Interviewer: The target is a YmaF family protein from Heliobacterium mobile: MSMLHTHRFSFLTNRAKNHRHRMSGFTTYKADVPGHRHVFFGSTTLSLDHVHFFTNVTGPPVRVRGGEHFHRMRGRTSFILGHSHAYNGRSQLDRDLPTIR

The starting binder is a nanobody, numbered sequentially along its chain: QVQLQESGGGLVQAGGSLRLSCAASGSIDSSYNAGWYRQAPGKEREFVAAIFGKDETTYADSVKGRFTISRDNAKNTVYLQMNSLKPEDTAVYYCAVADITRGGAAYWGQGTQVTVSS

Backbone model:
Amino acid sequence: MSMLHTHRFSFLTNRAKNHRHRMSGFTTYKADVPGHRHVFFGSTTLSLDHVHFFTNVTGPPVRVRGGEHFHRMRGRTSFILGHSHAYNGRSQLDRDLPTIR
Amino acid sequence: QVQLQESGGGLVQAGGSLRLSCAASGSIDSSYNAGWYRQAPGKEREFVAAIFGKDETTYADSVKGRFTISRDNAKNTVYLQMNSLKPEDTAVYYCAVADITRGGAAYWGQGTQVTVSS
């Protein structure tokens, strides 16, 4: 229970107002227990001279062969300049980054 | 649309305590994931604490054991109790929520300044 892990993520939002933004970063750290979820937050990349902010909680772990897992990341960005962007991405696998206690 | 208003910031001596409040113009009960974030001058915004699901909480390592996030659904308010404050906690603190029932729509507050003097 003392080993904590994080996930890297990088993916595009859906198109809105004829443009997209990239969301990237690292989730918060959590122990790899059944049903765990991470918090993710940040600002998108600059597109058409603006950014959006995001904050949410991942889905539960989705296990793959070999015992690694990822999390689905779904939501909408903040509403800025008359619009927001939906996103439906996923994290990278948990074995891409070192654990901490 | 949900509007968030932080309050409770201010100047405090090291070792002291503050309680931040984030009042929402609408319901922010268990249908919202809520959190606190902070940003010091010249640094990127960083995670502090979150409350989600049926009052599941998580904290940044730097504040664990000193800060407590909670919410009062009847008052549509999220709190951050900050104890044993250190100068390194000096930052603008932001409340943010994600509305689970509306596709995870994110709302951010304007921020409240916390300054911890030695």
């Amino acid at each position: 229970m003392s080993m904590l892990h994080t996930h890297r993520f990088s993916f595009l939002t859906n198109r809105a107002k004829n443009h997209r933004h990239r969301m990237s970063g690292f989730t918060t750290y959590k122990a790899d227990v059944p049903g765990h979820r991470h918090v993710f937050f940040g600002s998108t990349t600059l597109s058409l001279d603006h950014v959006h902010f995001f904050t949410n909680v991942t889905g539960p772990p989705v296990r793959v062969r070999g015992g690694e897992h990822f999390h689905r990341m779904r939501g909408r960005t903040s509403f800025i300049l008359g619009h927001s962007h939906a996103y439906n991405g996923r994290s990278q696998l948990d074995r891409d980054l070192p654990t901490i206690r | 649309q949900v509007q968030l208003q932080e309050s409770g910031g201010g100047l405090v001596q090291a070792g002291g305590s503050l309680r931040l409040s984030c009042a929402a113009s609408g319901s922010i009960d268990s249908s919202y994931n809520a959190g606190w974030y902070r940003q010091a001058p010249g640094k990127e915004r960083e995670f502090v604490a979150a409350i989600f699901g049926k009052d599941e909480t998580t904290y940044a390592d730097s504040v664990k054991g000193r800060f407590t996030i909670s919410r009062d659904n009847a008052k549509n308010t999220v709190y951050l109790q900050m104890n044993s404050l250190k100068p390194e906690d000096t930052a603008v603190y932001y409340c943010a929520v994600a509305d689970i029932t509306r596709g995870g729509a994110a709302y951010w507050g304007q921020g409240t300044q916390v300054t911890v003097s030695s």

Designer: All structures and outcomes here come from computation and interface scoring, with nothing measured experimentally.

Interviewer: The first trial is T58->W in the binder's CDR2, where threonine only grazes target residues Y29, K30 and V39. What happens?

Designer: The variant is far inferior to the starting design by the score, and it has no reliable predicted placement on the target. The large indole ring may need more room than this edge of the interface offers. The starting design remains the incumbent, the best so far.

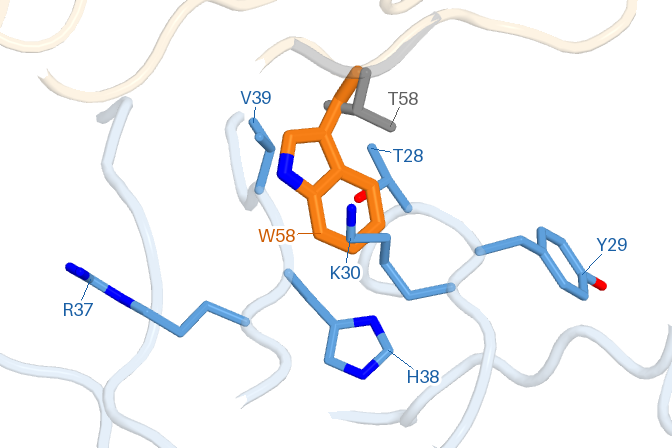
T58->W is overlaid on the earlier pose near target Y29, K30 and V39, with the old side chain gray, the new one orange and target residues blue. These views use one predicted model apiece and draw its polar contacts as dashes; the text counts only contacts that most of the models share.

Interviewer: Also in CDR2, F52 rests against the target's V57. How does F52->I fare?

Designer: The modelled interface improves, and I52 is carried forward. Isoleucine lies against the same valine, so the contacts alone do not explain the gain. Its compact, branched shape may fit this hydrophobic spot more closely than a flat ring does.

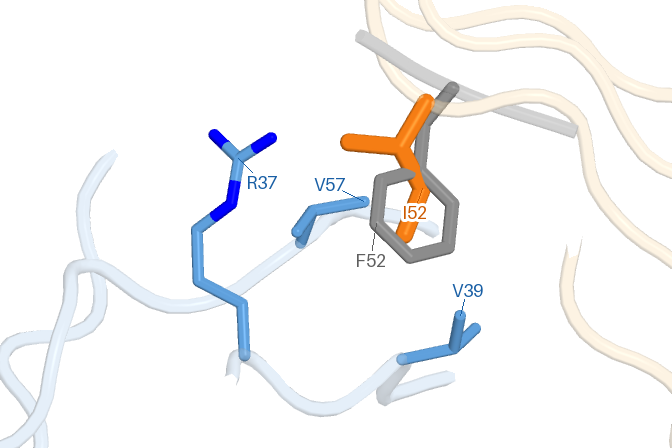
F52->I is shown with target R37, V39 and V57.

Interviewer: In CDR3, G104 shares a backbone-to-backbone hydrogen bond with the target's R76. What does G104->N do?

Designer: The modelled interface deteriorates sharply, and no dependable pose emerges. Glycine can adopt backbone angles that are costly for most residues, and the loop may need that freedom, or simply the space, to lie alongside the target strand. G104 stays.

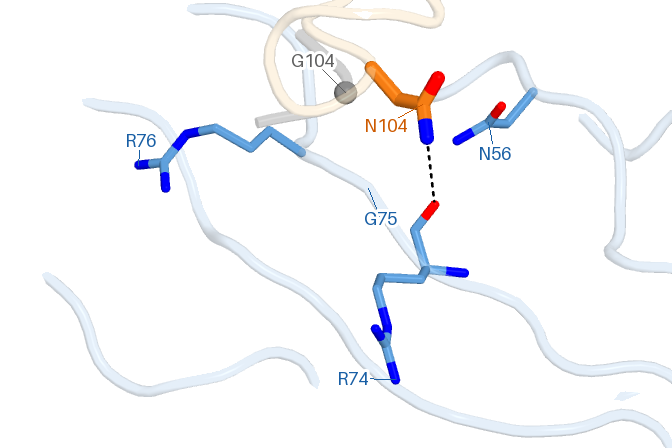
G104->N appears beside target R74, G75 and R76.

Interviewer: Next come A98->P and G104->K together. The binder's A98 sits against target T55 and N56, while G104 has that bond to R76.

Designer: By the score, the pair is far inferior to the incumbent and is dropped. The binder cannot be placed with confidence. Proline removes a backbone hydrogen-bond donor, and lysine brings positive charge near a target arginine. Either could hurt, and this trial cannot separate them.

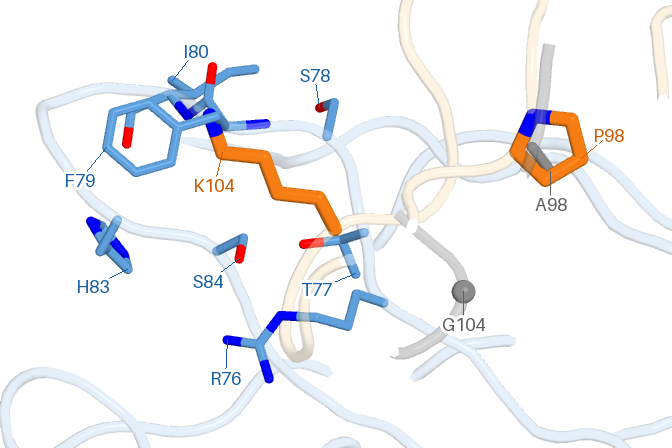
A98->P and G104->K are overlaid on the earlier pose, with target R76, T77, S78 and F79.

Interviewer: A106 in CDR3 lightly brushes target T55, R76, T77 and S78. What about A106->Q?

Designer: There is a large deterioration in the modelled interface, with no trustworthy pose from which to read new contacts. Light contact need not mean spare room: the alanine may occupy a gap too shallow for glutamine.

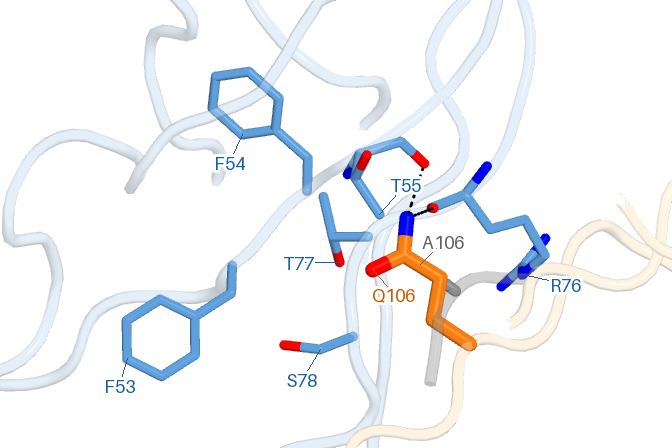
A106->Q is shown among target T55, R76, T77 and S78.

Interviewer: And A106->V, replacing the same alanine beside the same target residues?

Designer: That is also far inferior by the score, and its placement is uncertain. Valine is nonpolar, so glutamine's polarity cannot account for both results. Crowding is a plausible shared cause, since valine branches right next to the backbone. Alanine is retained.

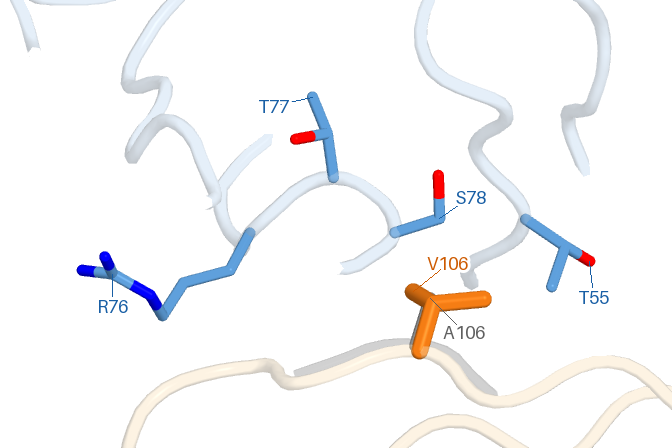
A106->V is drawn with target T55, R76, T77 and S78.

Interviewer: The binder's G103 also hydrogen-bonds through its backbone to the backbone of target R76. What follows from G103->Y?

Designer: The variant is inferior by the score, so G103 stays. Tyrosine leans on the target's G75 in place of that bond, and the binder's W108 gains contact with target F54. The added packing apparently does not repay the loss of backbone pairing.

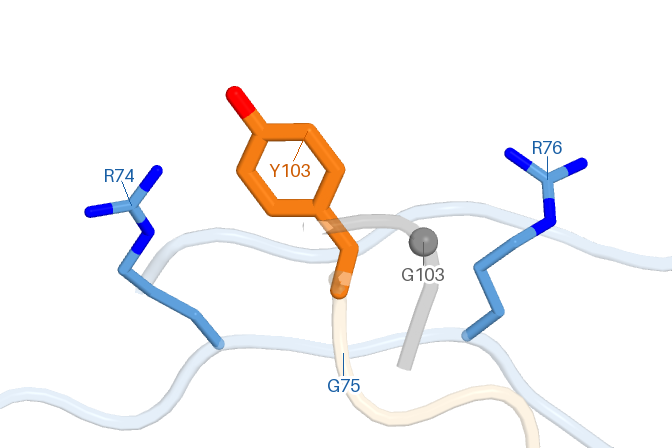
G103->Y appears alongside target R74, G75 and R76.

Interviewer: In CDR1, N33 lies against the target's V57. How does N33->Y compare with the incumbent?

Designer: The modelled interface deteriorates, and the substitution is set aside. Yet tyrosine contacts target V39, T55 and N56 and hydrogen-bonds to T55, while the binder's I100 reaches V57. These contacts do not explain the decline, though accommodating the ring might strain its surroundings.

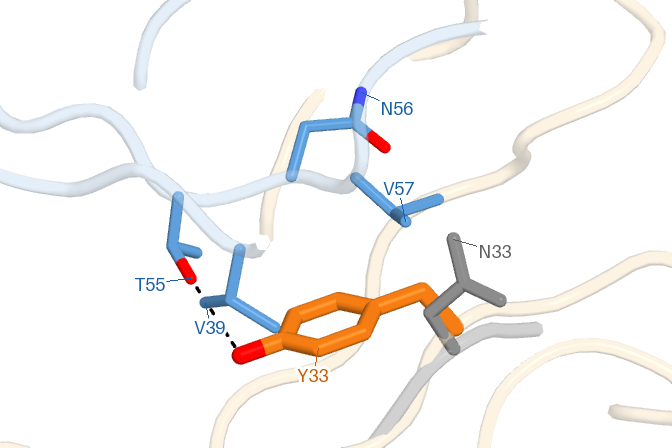
N33->Y is shown with target V39, T55, N56 and V57.

Interviewer: The incumbent's I52 touches target V57. What happens with its isomer, in I52->L?

Designer: Leucine is far inferior by the score. It still meets V57, and the binder's W108 picks up target F54, so no lost contact accounts for the drop. With both leucine and phenylalanine behind isoleucine, I infer that shape matters here beyond hydrophobicity, perhaps through branching close to the backbone. I52 is kept.

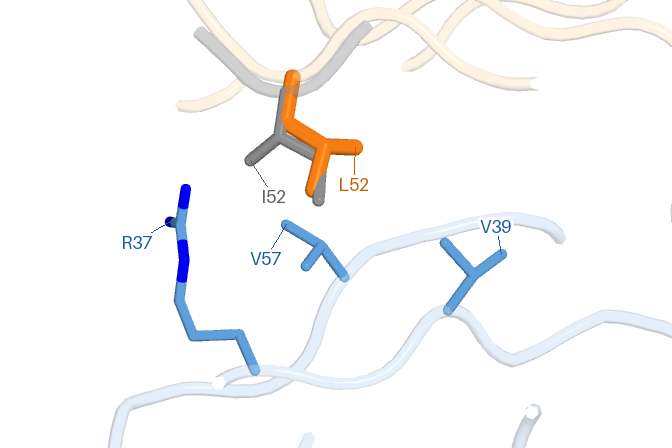
I52->L is drawn near target R37, V39 and V57.

Interviewer: E56 in CDR2 forms a salt bridge with target R37 in the incumbent, and with K30 in the starting design. What does E56->N give?

Designer: The modelled interface deteriorates greatly, leaving no convincing pose. Asparagine is shorter and neutral, so it cannot supply the negative charge that probably suits this basic patch of the target.

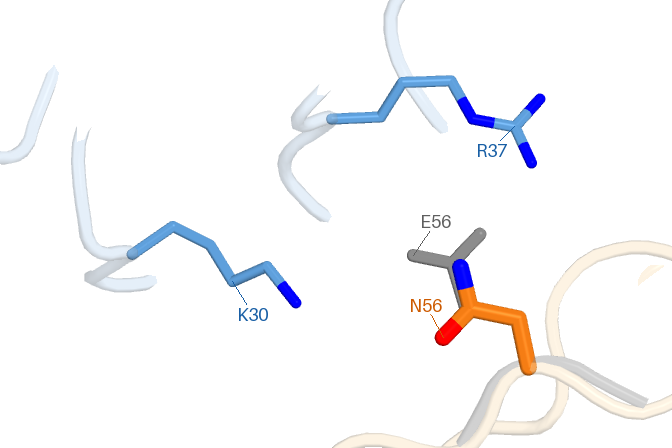
E56->N is overlaid on the earlier pose beside target K30 and R37.

Interviewer: Now N33->L is combined with I52->D. Both of the original binder residues contact the target's V57.

Designer: The combination is far inferior by the score, its position on the target is unresolved, and neither substitution is kept. Putting a carboxylate against valine could be costly, because the charge would shed water without gaining a partner. With two changes at once, though, this trial cannot assign the blame.

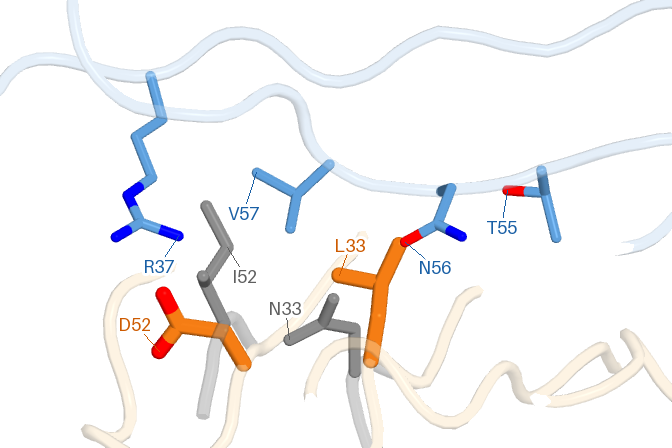
N33->L and I52->D appear with target R37, T55, N56 and V57.

Interviewer: What about A106->D, where the binder's alanine skims target T55 and the stretch from R76 to S78?

Designer: The modelled interface deteriorates severely, and the prediction settles on no reliable arrangement. A nearby arginine does not guarantee a salt bridge. Aspartate may crowd the site, as suspected for glutamine and valine, while also partly burying a charge.

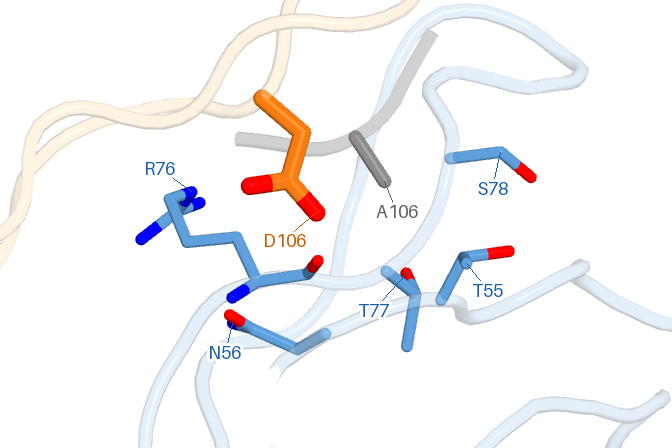
A106->D is shown beside target T55, R76, T77 and S78.

Interviewer: A105->Q and A106->L change adjacent CDR3 residues. A105 has only glancing contact with target R76, and A106 has the light contacts just described.

Designer: Together they are far inferior to the incumbent by the score, with no credible pose. Trouble with leucine would fit a size limit at binder position 106, but the effect of glutamine at 105 is not isolated. Both alanines remain.

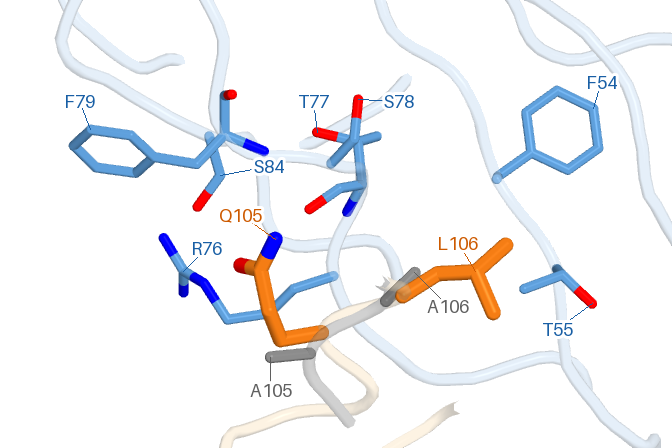
A105->Q and A106->L are overlaid on the earlier pose near target T55, R76, T77 and S78.

Interviewer: E56->Y puts an aromatic ring where the binder's glutamate pairs with target R37. What is the result?

Designer: A steep deterioration of the modelled interface follows, and the binder's placement becomes doubtful. Tyrosine can stack against arginine in principle, but nothing here supports that. Two very different neutral replacements fare badly, which suggests that the charge matters. E56 stays.

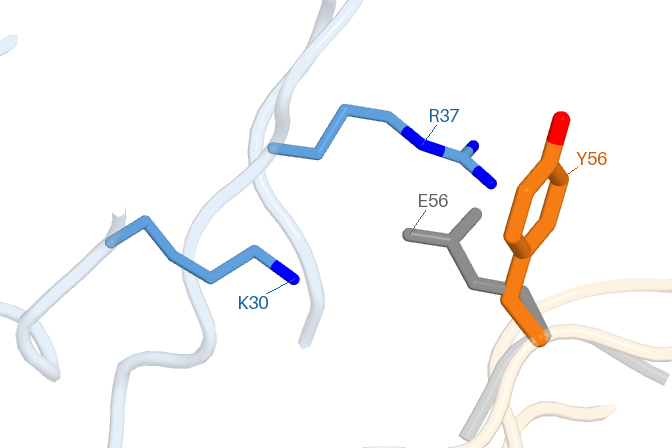
E56->Y is overlaid on the earlier pose with target K30 and R37.

Interviewer: How about N33->G with A105->P? The binder's N33 rests on target V57, and A105 just reaches target R76.

Designer: By the score this variant is far inferior, and it yields no dependable complex. Glycine removes the side chain that meets V57, while proline restricts the CDR3 backbone near its pairing with the target. Either or both could be responsible, and the incumbent stands.

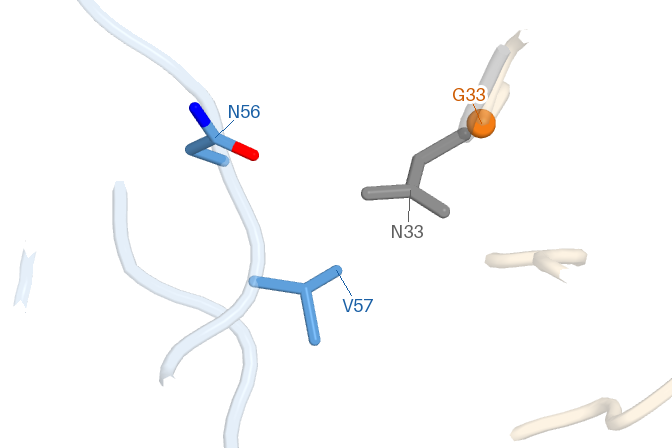
N33->G is overlaid on the earlier pose near target N56 and V57.

Interviewer: R102 in CDR3 has no consistent contact with the target. What does R102->G do?

Designer: The modelled interface improves, making this the incumbent, with I52 and G102. The glycine only grazes target G75 and R76, but hydrogen bonds shift elsewhere. Binder T58 gains one to target K30, the backbone of binder D99 gains one to target N56, and binder A106 pairs backbone to backbone with target T77. Meanwhile, binder G103 loses its bond to R76. Removing a bulky, positive side chain near the target's arginines may let the loop settle differently.

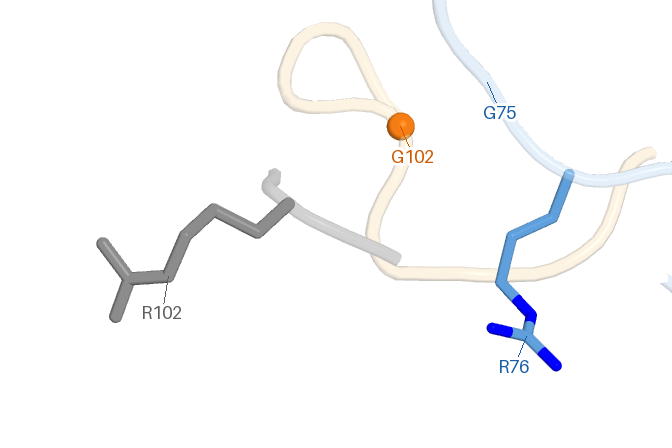
R102->G is shown near target G75 and R76, with the old binder overlaid on the new pose.

Interviewer: From that incumbent come G102->D and G104->P. Both binder glycines lightly touch target R76, and G102 also brushes G75.

Designer: The pair is far inferior by the score, so both glycines stay. Aspartate sits against target G75 and proline still skims R76, but the binder's framework residues R45 and W108 lose contact with target F41. A stiffer loop may shift how the whole nanobody sits, although neither substitution can be singled out.

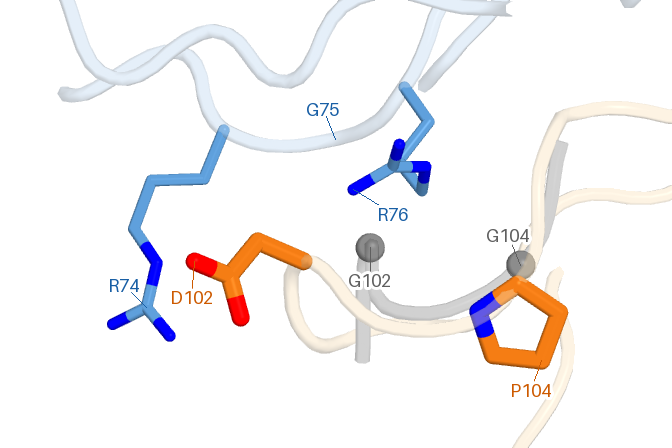
G102->D and G104->P are drawn with target R74, G75 and R76.

Interviewer: Consider N33->L with A106->S. In the incumbent, N33 contacts target V57 and hydrogen-bonds to N56, while A106 has its backbone bond to target T77.

Designer: This variant is superior by the score and becomes the incumbent. Leucine nestles against target V39, N56 and V57, and serine hydrogen-bonds to the backbone of target S78, replacing the earlier bonds at both positions. Binder Y37, I100 and W108 gain packing against target T55, V57 and F54, respectively. Binder R45 and W108 again lose target F41, so that loss need not be decisive.

Leucine plausibly suits the two valines, and serine may be small enough for the gap while adding a hydroxyl, but the credit belongs to the pair. The result also points toward aspartate as the problem when N33->L accompanies I52->D, although the backgrounds differ.

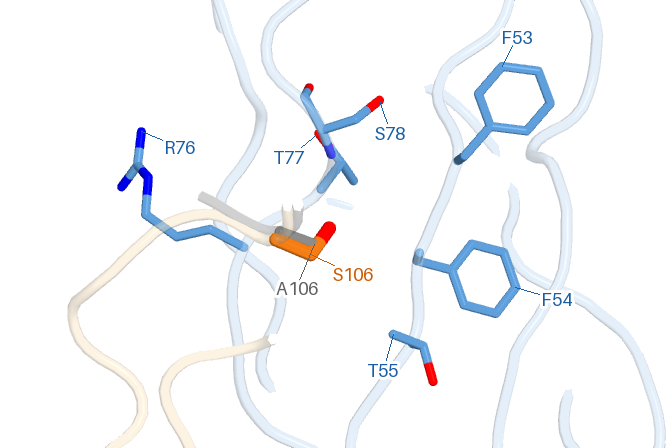
A106->S appears among target T55, R76, T77 and S78.

Interviewer: Which design is best overall?

Designer: It carries N33->L, F52->I, R102->G and A106->S. It is far superior to the start by the score, and its interface is predicted with confidence. Its sequence is: QVQLQESGGGLVQAGGSLRLSCAASGSIDSSYLAGWYRQAPGKEREFVAAIIGKDETTYADSVKGRFTISRDNAKNTVYLQMNSLKPEDTAVYYCAVADITGGGASYWGQGTQVTVSS

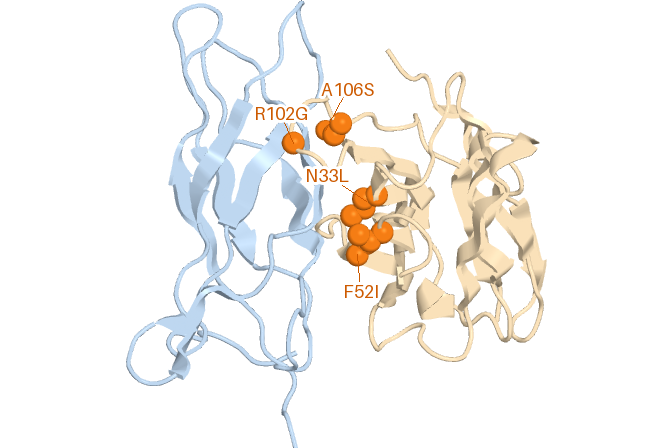
The whole final complex shows the target in pale blue, the binder in pale orange and the side chains that differ from the start as orange spheres.

Interviewer: What does this target want from a binder?

Designer: The predictions favor hydrophobic coverage of its strands. Aromatic framework residues supply much of it, though none is varied in these trials: binder Y37 meets target F41 and T55, F47 covers target T28, V39 and F41, and W108 lies on target F53, F54 and T55. Around the target's V57, the favored binder side chains are aliphatic, namely L33, I52 and I100.

Polar contacts complete the modelled interface. The predictions favor an acidic residue at binder position 56, facing target R37. In CDR3, A98 fits against target T55 and N56, and the D99 backbone bonds to N56. Glycines are preferred from 102 to 104, as is a small residue at 106, with serine alongside L33 in the best design.

They disfavor neutralizing binder E56, placing leucine or phenylalanine at 52, and introducing large aromatic rings at 33, 58 or 103. They also argue against replacing G104 or putting anything bulkier than serine at 106, where the binder appears to need a close approach to the target's backbone.